# Substitutions in a nanobody modelled against an RNase P protein

The target is the protein component of ribonuclease P from *Candidatus* Borkfalkia, possibly a single domain of it. The site spans helices, strands and loops, combining exposed hydrophobic side chains with many lysines and arginines.

Target sequence: MYTRLKKNNEFQRLFTRGKKCFSPALIILYMPSDRMRLGVCVSKKHGKSVRRNRIKRLLREAFRRECPLFPRGYSVILIPKQAEEYSLSAFEKSLHSAMTREGLLK

Starting nanobody (VHH, 118 residues): QVKLEESGGGLVQAGGSLRLSCAASGRTDDLVLAGWFRQTPGKERELVAAIDWDDGDTHYADSVKGRFTISRDNAKSTVYLQMNSLKPEDTAVYYCAALDGSTGTAYWGPGTQVTVSS

This is the structural model for those sequences.
Amino acid sequence: MYTRLKKNNEFQRLFTRGKKCFSPALIILYMPSDRMRLGVCVSKKHGKSVRRNRIKRLLREAFRRECPLFPRGYSVILIPKQAEEYSLSAFEKSLHSAMTREGLLK
Amino acid sequence: QVKLEESGGGLVQAGGSLRLSCAASGRTDDLVLAGWFRQTPGKERELVAAIDWDDGDTHYADSVKGRFTISRDNAKSTVYLQMNSLKPEDTAVYYCAALDGSTGTAYWGPGTQVTVSS
Repeated sequence: MYTRLKKNNEFQRLFTRGKKCFSPALIILYMPSDRMRLGVCVSKKHGKSVRRNRIKRLLREAFRRECPLFPRGYSVILIPKQAEEYSLSAFEKSLHSAMTREGLLK
Repeated sequence: QVKLEESGGGLVQAGGSLRLSCAASGRTDDLVLAGWFRQTPGKERELVAAIDWDDGDTHYADSVKGRFTISRDNAKSTVYLQMNSLKPEDTAVYYCAALDGSTGTAYWGPGTQVTVSS
């Protein structure tokens, strides 16, 4: 389970001190936290409003599925890389592979 | 590349108001998040307010809730901070920051001084 990222101390820490990693579908900003928190960010380059809202929903679902695999709490911001198509499985695999490489999953 | 430039700082009496502006130039279509931070000498920068560039969702530090309002004008690539009911404790250098969605890089402006006299 995760909560939405609150911007006070956790947002400040991510913005100034967060670690960054890259994967095929995602840029991931993260740092240790007392619980799992998620922010998803998109820009105009990802398409029109309907498309951006769909991307956000896919990112949240991918994170929800991977969330139990984290051994401790992290505050995380997900930013999708530009792509022709966006899918839940691509986001989920990209998140899993990046977090495994960073040593963040069980 | 994104360049941020703050304006609107200055000296104001307690109870007064100021409006800060942060103009972003360069590749602004990639911005995903913007915010205002402040710093007093000898202390770390603290978040004042943040805004999601896409949906306009906002967040505030507890110390400024109800007094400060963050907003953005995506057509002008500009972020604003309306500061009302100013207190001497709000005296600080205010920095604009933005997150680039293509690189995950945070950009910072040079800062603008706000001084609130009692």

All structures here are predicted, and every outcome is computed from them rather than measured. Numbering runs sequentially along each chain, without an antibody scheme. Substitutions are always in the binder, and each variant is built on and compared with the incumbent, the best design up to that point.

## 1. D30→N and L99→S

In CDR1, D30 forms a salt bridge with target K45, while L99 in CDR3 rests against target F15 and L29. Replacing both gives a large predicted loss, with no reliable pose. The pair removes a charge and a hydrophobic contact, and either could contribute.

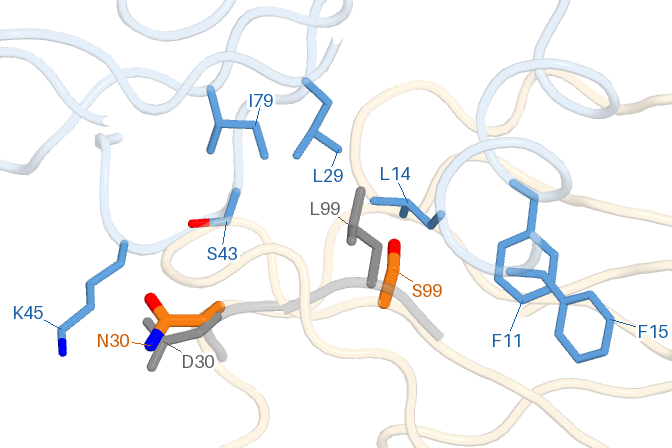
L99→S and D30→N near target F15, L29 and K45, with old side chains gray, new ones orange and target residues blue. Dashes in these pictures mark polar contacts in a single prediction; some don't hold up in repeat predictions, and the text doesn't count them.

## 2. H59→Q and G104→Q

H59 in CDR2 lies against target K7, and G104 in CDR3 grazes target K20, I27, L29 and I79. The variant ranks far lower and cannot be placed with confidence. Polar glutamine may suit the largely aliphatic surface near position 104 poorly, though the two effects cannot be separated.

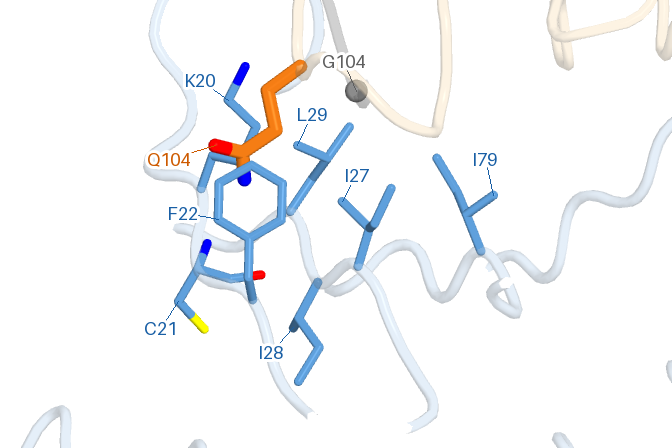
G104→Q laid onto the incumbent's pose, with target K20, I27, L29 and I79.

## 3. A50→L and G101→M

A50 in CDR2 contacts target F11, and G101 in CDR3 skims target I27, K45 and I79. A large predicted loss follows, leaving the pose uncertain. Both substitutions add bulk close to the target, so crowding is plausible at either position.

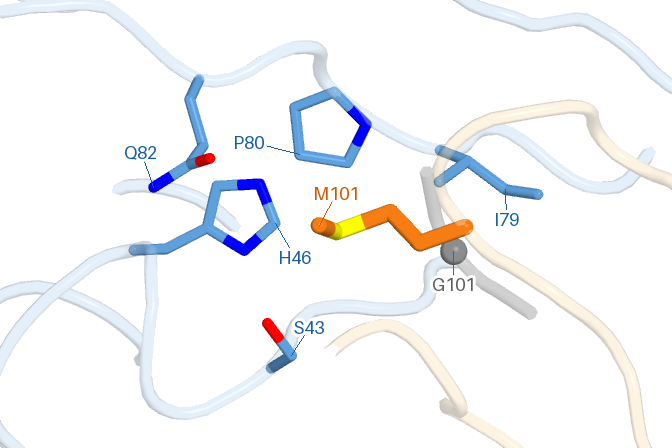
G101→M beside target S43, H46 and I79.

## 4. V32→F and D57→S

V32 in CDR1 sits on target C41, V42 and S43, whereas D57 in CDR2 only brushes target R4. This pair ranks far below the incumbent, without a dependable pose. The ring may be too large, or losing an acid near basic residues may be costly.

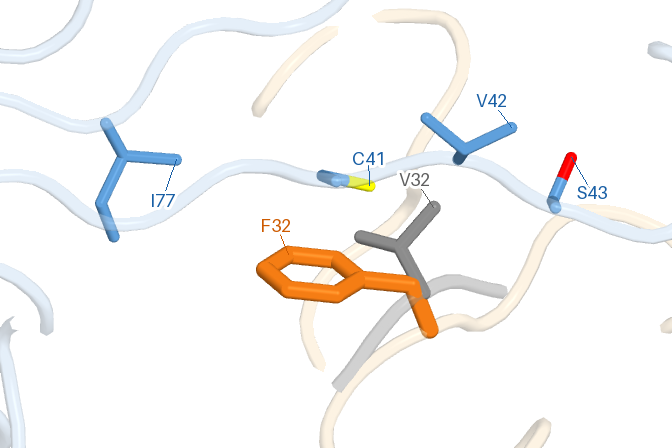
V32→F beside target C41, V42 and S43.

## 5. G104→V

Here the glycine grazing target K20, I27, L29 and I79 changes alone. The result is a predicted loss. V104 contacts target K20, F22 and I27 and makes a backbone hydrogen bond to K20. However, binder T103 loses its own bond to K20, binder L99 leaves target L29, and binder W108 leaves target T16. Accommodating valine in this background apparently costs more than it returns.

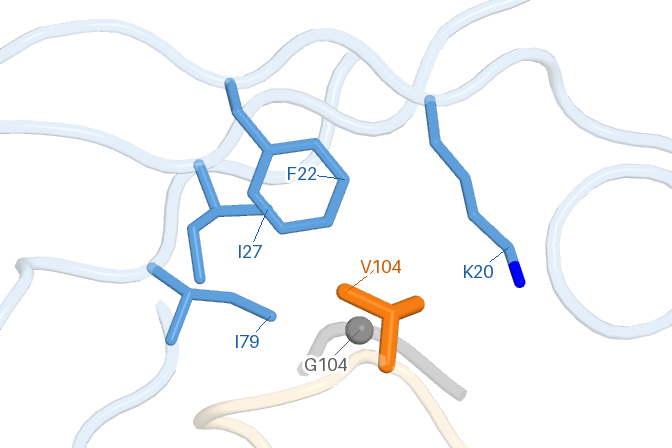
G104→V with target K20, F22, I27 and I79.

## 6. D30→S

Serine replaces the CDR1 aspartate paired with target K45. The ranking is essentially unchanged, and the incumbent stays. S30 only skims target S43 and K45, suggesting that the salt bridge contributes little, as is common for ion pairs open to water.

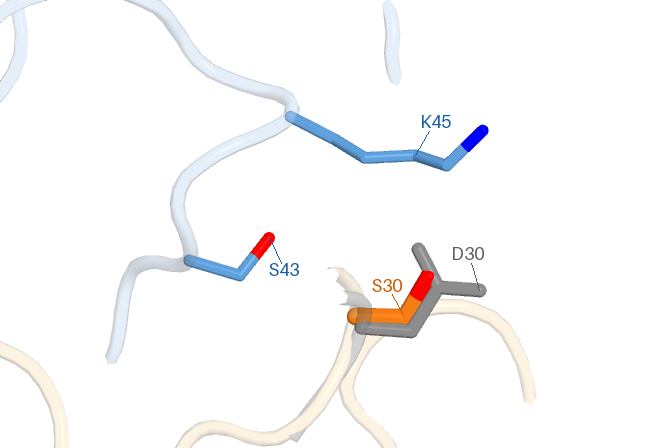
D30→S near target S43 and K45.

## 7. A97→S and G104→R

Both positions are in CDR3, where A97 touches target F15 and G104 lies near target K20 and I27. The predicted loss is large, and no trustworthy pose emerges. A hydroxyl beside the phenyl ring and a long cation beside a lysine are both possible liabilities.

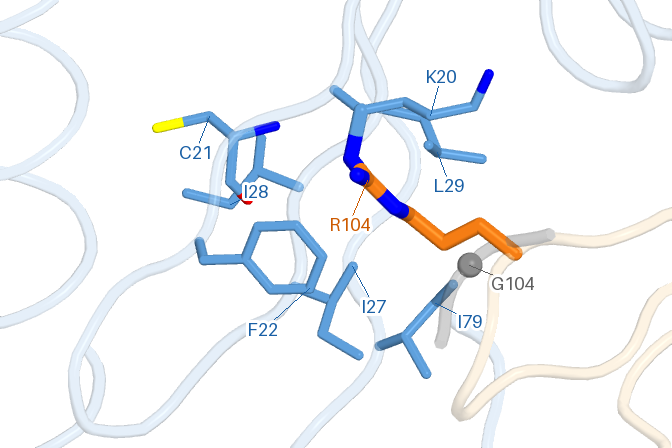
G104→R with target K20, F22, I27 and L29.

## 8. L31→F and T105→V

L31 in CDR1 and T105 in CDR3 make glancing contact with target S43 and K20, respectively. The variant ranks lower. F31 has no persistent target contact, and V105 still only grazes target K20. These contacts do not explain the loss.

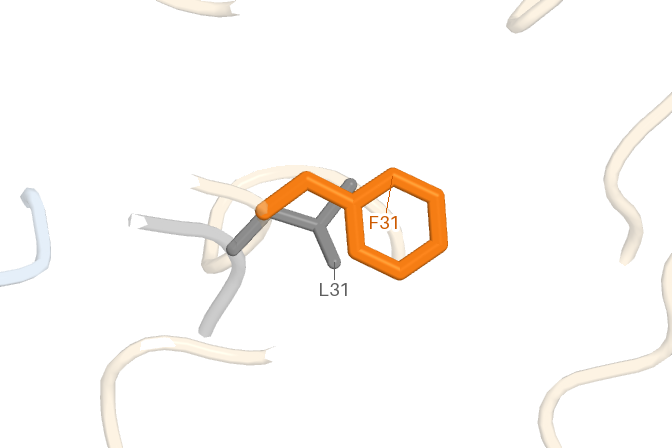
L31→F, with no target residue near enough to be drawn.

## 9. G101→I

The CDR3 glycine skimming target I27, K45 and I79 becomes isoleucine. This brings a predicted loss. I101 settles against target S43 and I79, but binder V32 loses target V42 and binder F37 loses target F15. A bulky residue here probably displaces other parts of the interface.

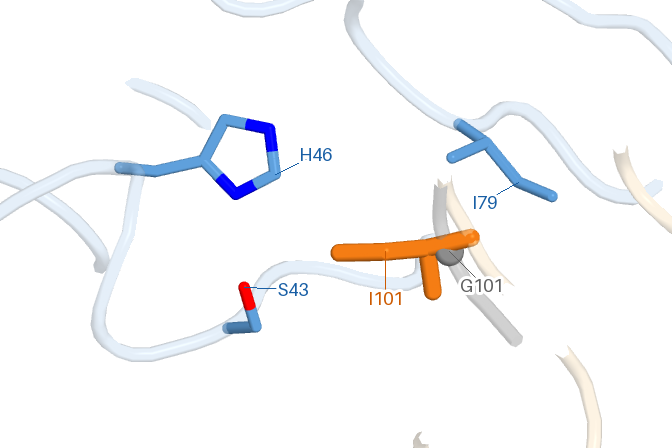
G101→I beside target S43, H46 and I79.

## 10. D54→T and G104→I

D54 in CDR2 lies against target V42 and forms salt bridges with target R52 and K56, while G104 lightly touches the target strands. The variant falls far lower in the ranking, with its pose unresolved. Neutralizing D54 is a plausible cause, but the bulk of isoleucine may also matter.

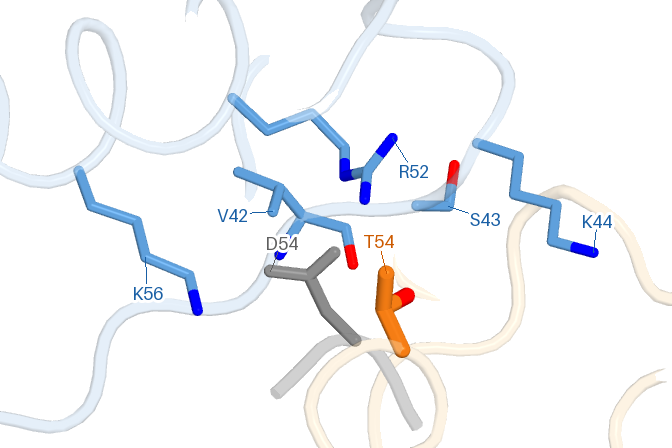
D54→T laid onto the incumbent's pose, with target V42, R52 and K56.

## 11. D52→P and L99→F

D52 in CDR2 brushes target V40 and K56, and L99 contacts target F15 and L29. Together the substitutions produce a large predicted loss and no credible pose. Proline removes a charge and may distort CDR2, while phenylalanine may fit poorly in place of leucine.

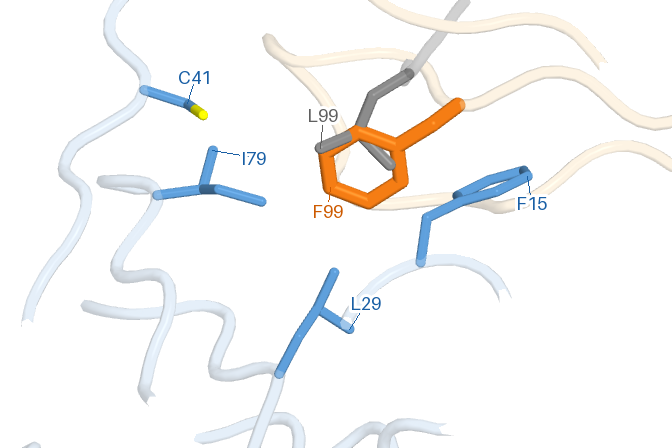
L99→F with target F15, L29, C41 and I79.

## 12. V32→I and G104→V

V32 covers target C41, V42 and S43, and G104 has only marginal contacts around target I27. The variant ranks higher and becomes the incumbent, carrying both substitutions forward.

I32 keeps valine's contacts and also reaches target I79. V104 lies against target K20, I27 and L29, with a backbone hydrogen bond to K20. Binder D29 gains main-chain hydrogen bonds with target K44 and K45, although binder L33, H59 and L99 lose packing against target F11, K7 and L29, respectively.

This variant differs from variant 5 only at position 32, so isoleucine accounts for the difference between them. Its extra carbon may help CDR1 seat against the target. Whether V104 helps alongside it remains untested.

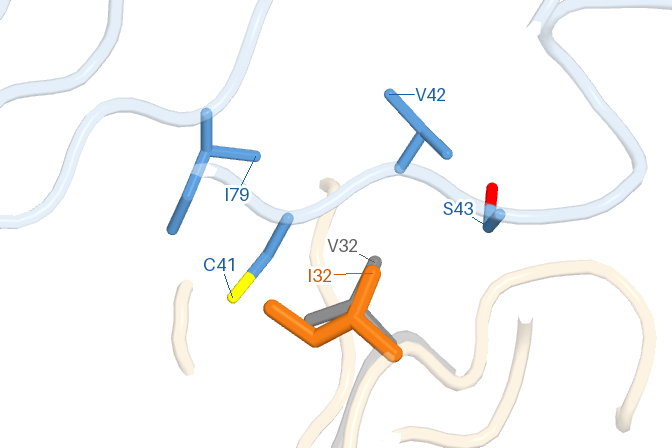
V32→I with target C41, V42, S43 and I79.

## 13. D29→H

Binder D29 in CDR1 makes backbone hydrogen bonds with target S43, K44 and K45 and rests against K44. Histidine gives a predicted loss. Of these contacts, only the main-chain bond with target K44 survives. Elsewhere, binder L33 regains target F11, while binder H59 loses a hydrogen bond to the target K6 backbone. The ring may disturb the alignment of the two main chains.

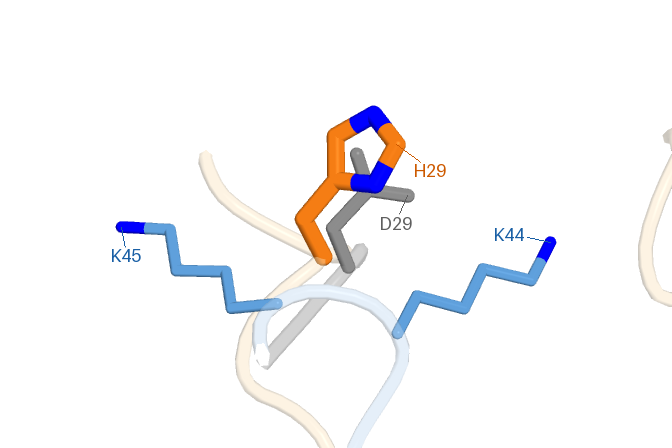
D29→H beside target K44 and K45.

## 14. L99→R and G101→A

In the incumbent, L99 contacts target L14 and F15, and G101 grazes target I27 and I79. The pair yields a predicted gain, and both substitutions are kept.

R99 stays on target F15, where arginine can offer an aliphatic stem or a cation–π interaction. A101 makes only light contacts. Binder I32 gains target F15 and binder L33 gains target K7 and F11, while some packing by binder D29, L33 and F37 disappears. The interface seems to resettle, and neither substitution can be credited alone.

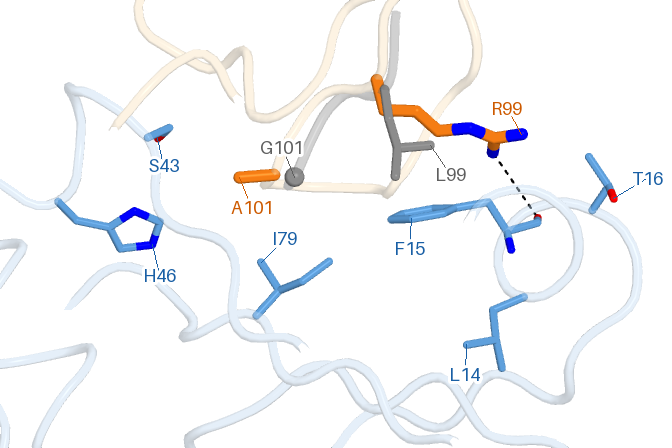
L99→R and G101→A with target L14, F15, S43 and I79.

## 15. A106→T

A106 in CDR3 has no persistent target contact in the incumbent. With threonine the design ranks higher and becomes the new incumbent. T106 also lacks a lasting contact, but binder R99 gains a hydrogen bond to target Q12 and binder V104 gains packing on target L29. The effect is probably indirect, perhaps through the β-branched side chain shaping CDR3.

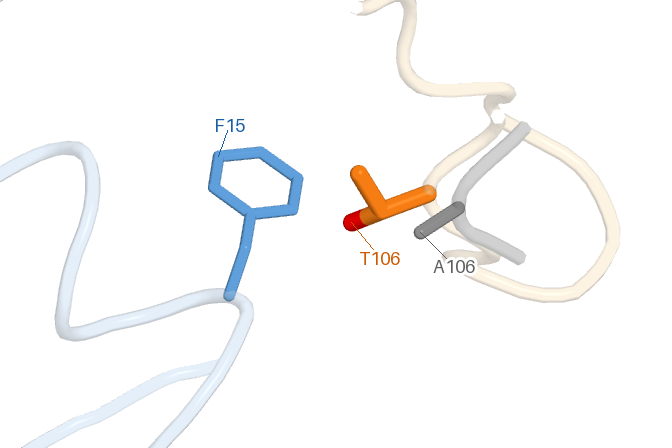
A106→T near target F15.

## 16. L33→R and R99→M

L33 in CDR1 contacts target K7 and F11, while R99 lies on target F15 and hydrogen-bonds to target Q12. The outcome is a predicted loss. R33 contacts target F11 and F15 and takes over the bond to Q12, and M99 stays on F15. However, binder D57 loses salt bridges with target R4 and K7, and binder L47 leaves target N8. Moving the positive charge toward this basic segment may disrupt its pairing with CDR2.

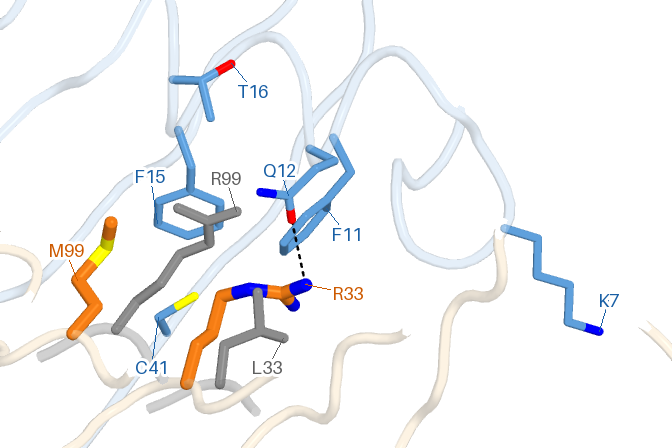
L33→R and R99→M with target K7, F11, Q12 and F15.

## 17. D54→Y

The aspartate bridging target R52 and K56 is now replaced alone. The variant ranks far lower, and its placement is unreliable. Together with variant 10, this suggests that the basic pair favors a compact acid. Tyrosine is also much larger, so charge and size are not distinguished.

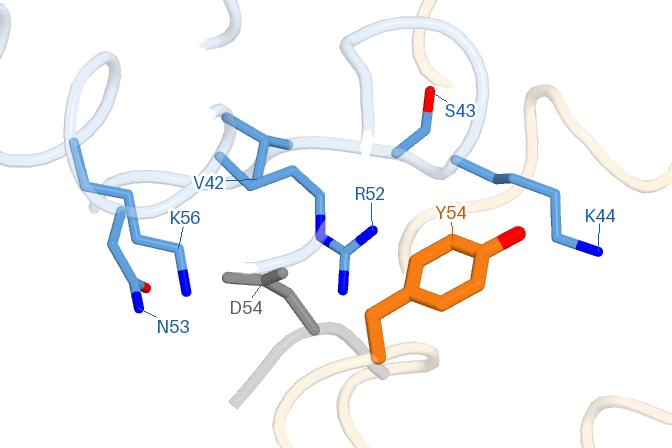
D54→Y with target V42, R52 and K56.

## 18. R99→Y

Tyrosine replaces the arginine that contacts target F15 and hydrogen-bonds to target Q12. A predicted loss results. Y99 lies against target F11, Q12 and F15 but lacks the hydrogen bond. Binder A101 gains target I79, while binder I32, L47 and D52 lose packing against target I79, Q12 and K7, respectively. A rigid ring seems to suit this position less well than a flexible chain with a polar tip.

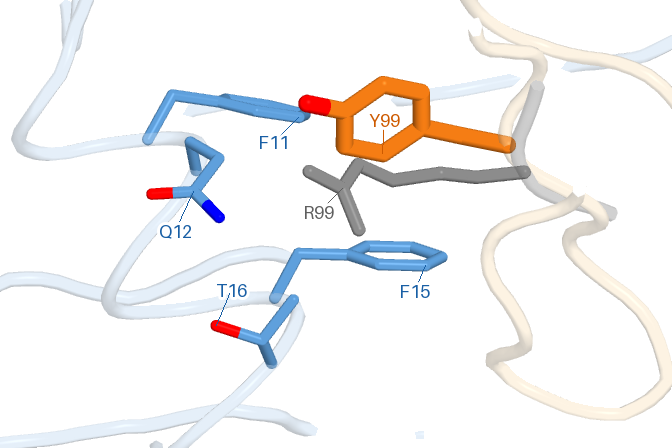
R99→Y with target F11, Q12, F15 and T16.

## 19. D29→Q

Glutamine replaces binder D29, which makes backbone hydrogen bonds with target S43, K44 and K45. No appreciable change is predicted, so D29 is retained. Q29 preserves these bonds, unlike histidine, suggesting that backbone geometry matters more here than negative charge.

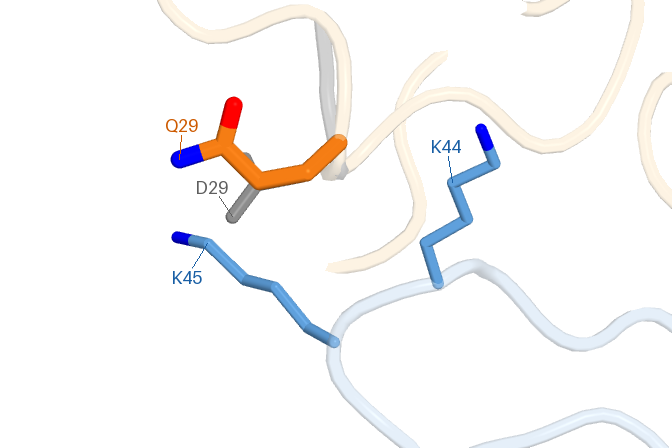
D29→Q beside target K44 and K45.

## The resulting design

The best design overall is variant 15, carrying V32→I, L99→R, G101→A, G104→V and A106→T. It ranks far higher than the starting nanobody, and its interface is predicted with confidence.

Final sequence: QVKLEESGGGLVQAGGSLRLSCAASGRTDDLILAGWFRQTPGKERELVAAIDWDDGDTHYADSVKGRFTISRDNAKSTVYLQMNSLKPEDTAVYYCAARDASTVTTYWGPGTQVTVSS

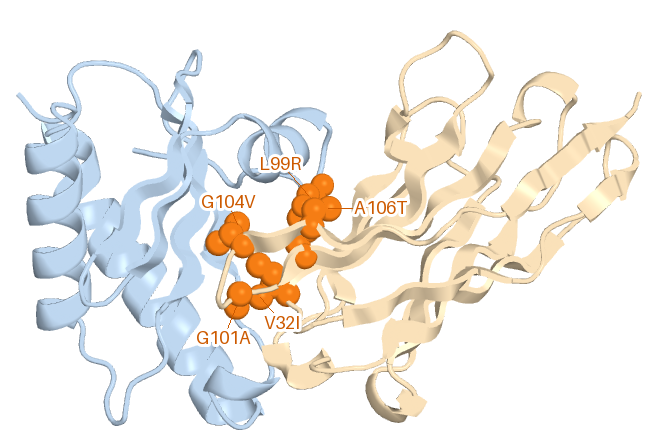
The whole final complex, with the target pale blue, the binder pale orange and the side chains that differ from the start as orange spheres.

## What the predictions favor against this target

The modelled interface centers on moderately sized aliphatic side chains. Binder I32 spans target F15, C41, V42, S43 and I79, binder L33 covers target K7 and F11, and binder V104 meets target F15, K20, I27 and L29. Valine at 104 is supported only in combination with I32. Framework residues F37 and L47 add contacts with target Q12.

In CDR3, the predictions favor arginine at 99, lying on target F15 and bonding to target Q12. They also favor a small residue at 101 and threonine at 106, which appears to act indirectly.

The target's basic residues are matched by acids in CDR2. Binder D54 pairs with target R52 and K56, and has the clearest support from substitutions. Binder D55 pairs with target K56, D52 with target K7, and D57 with target R4 and K7. Charge seems less important at binder positions 29 and 30, where glutamine and serine, respectively, are tolerated. Position 29 should preserve the backbone bonds to target S43, K44 and K45.

The predictions disfavor tyrosine at 54 or 99, histidine at 29 and isoleucine at 101. Phenylalanine at 32, arginine at 33 and residues larger than valine at 104 also warrant caution, although they appear only in paired substitutions. Added contacts tend to bring no predicted gain when they come at the expense of existing ones.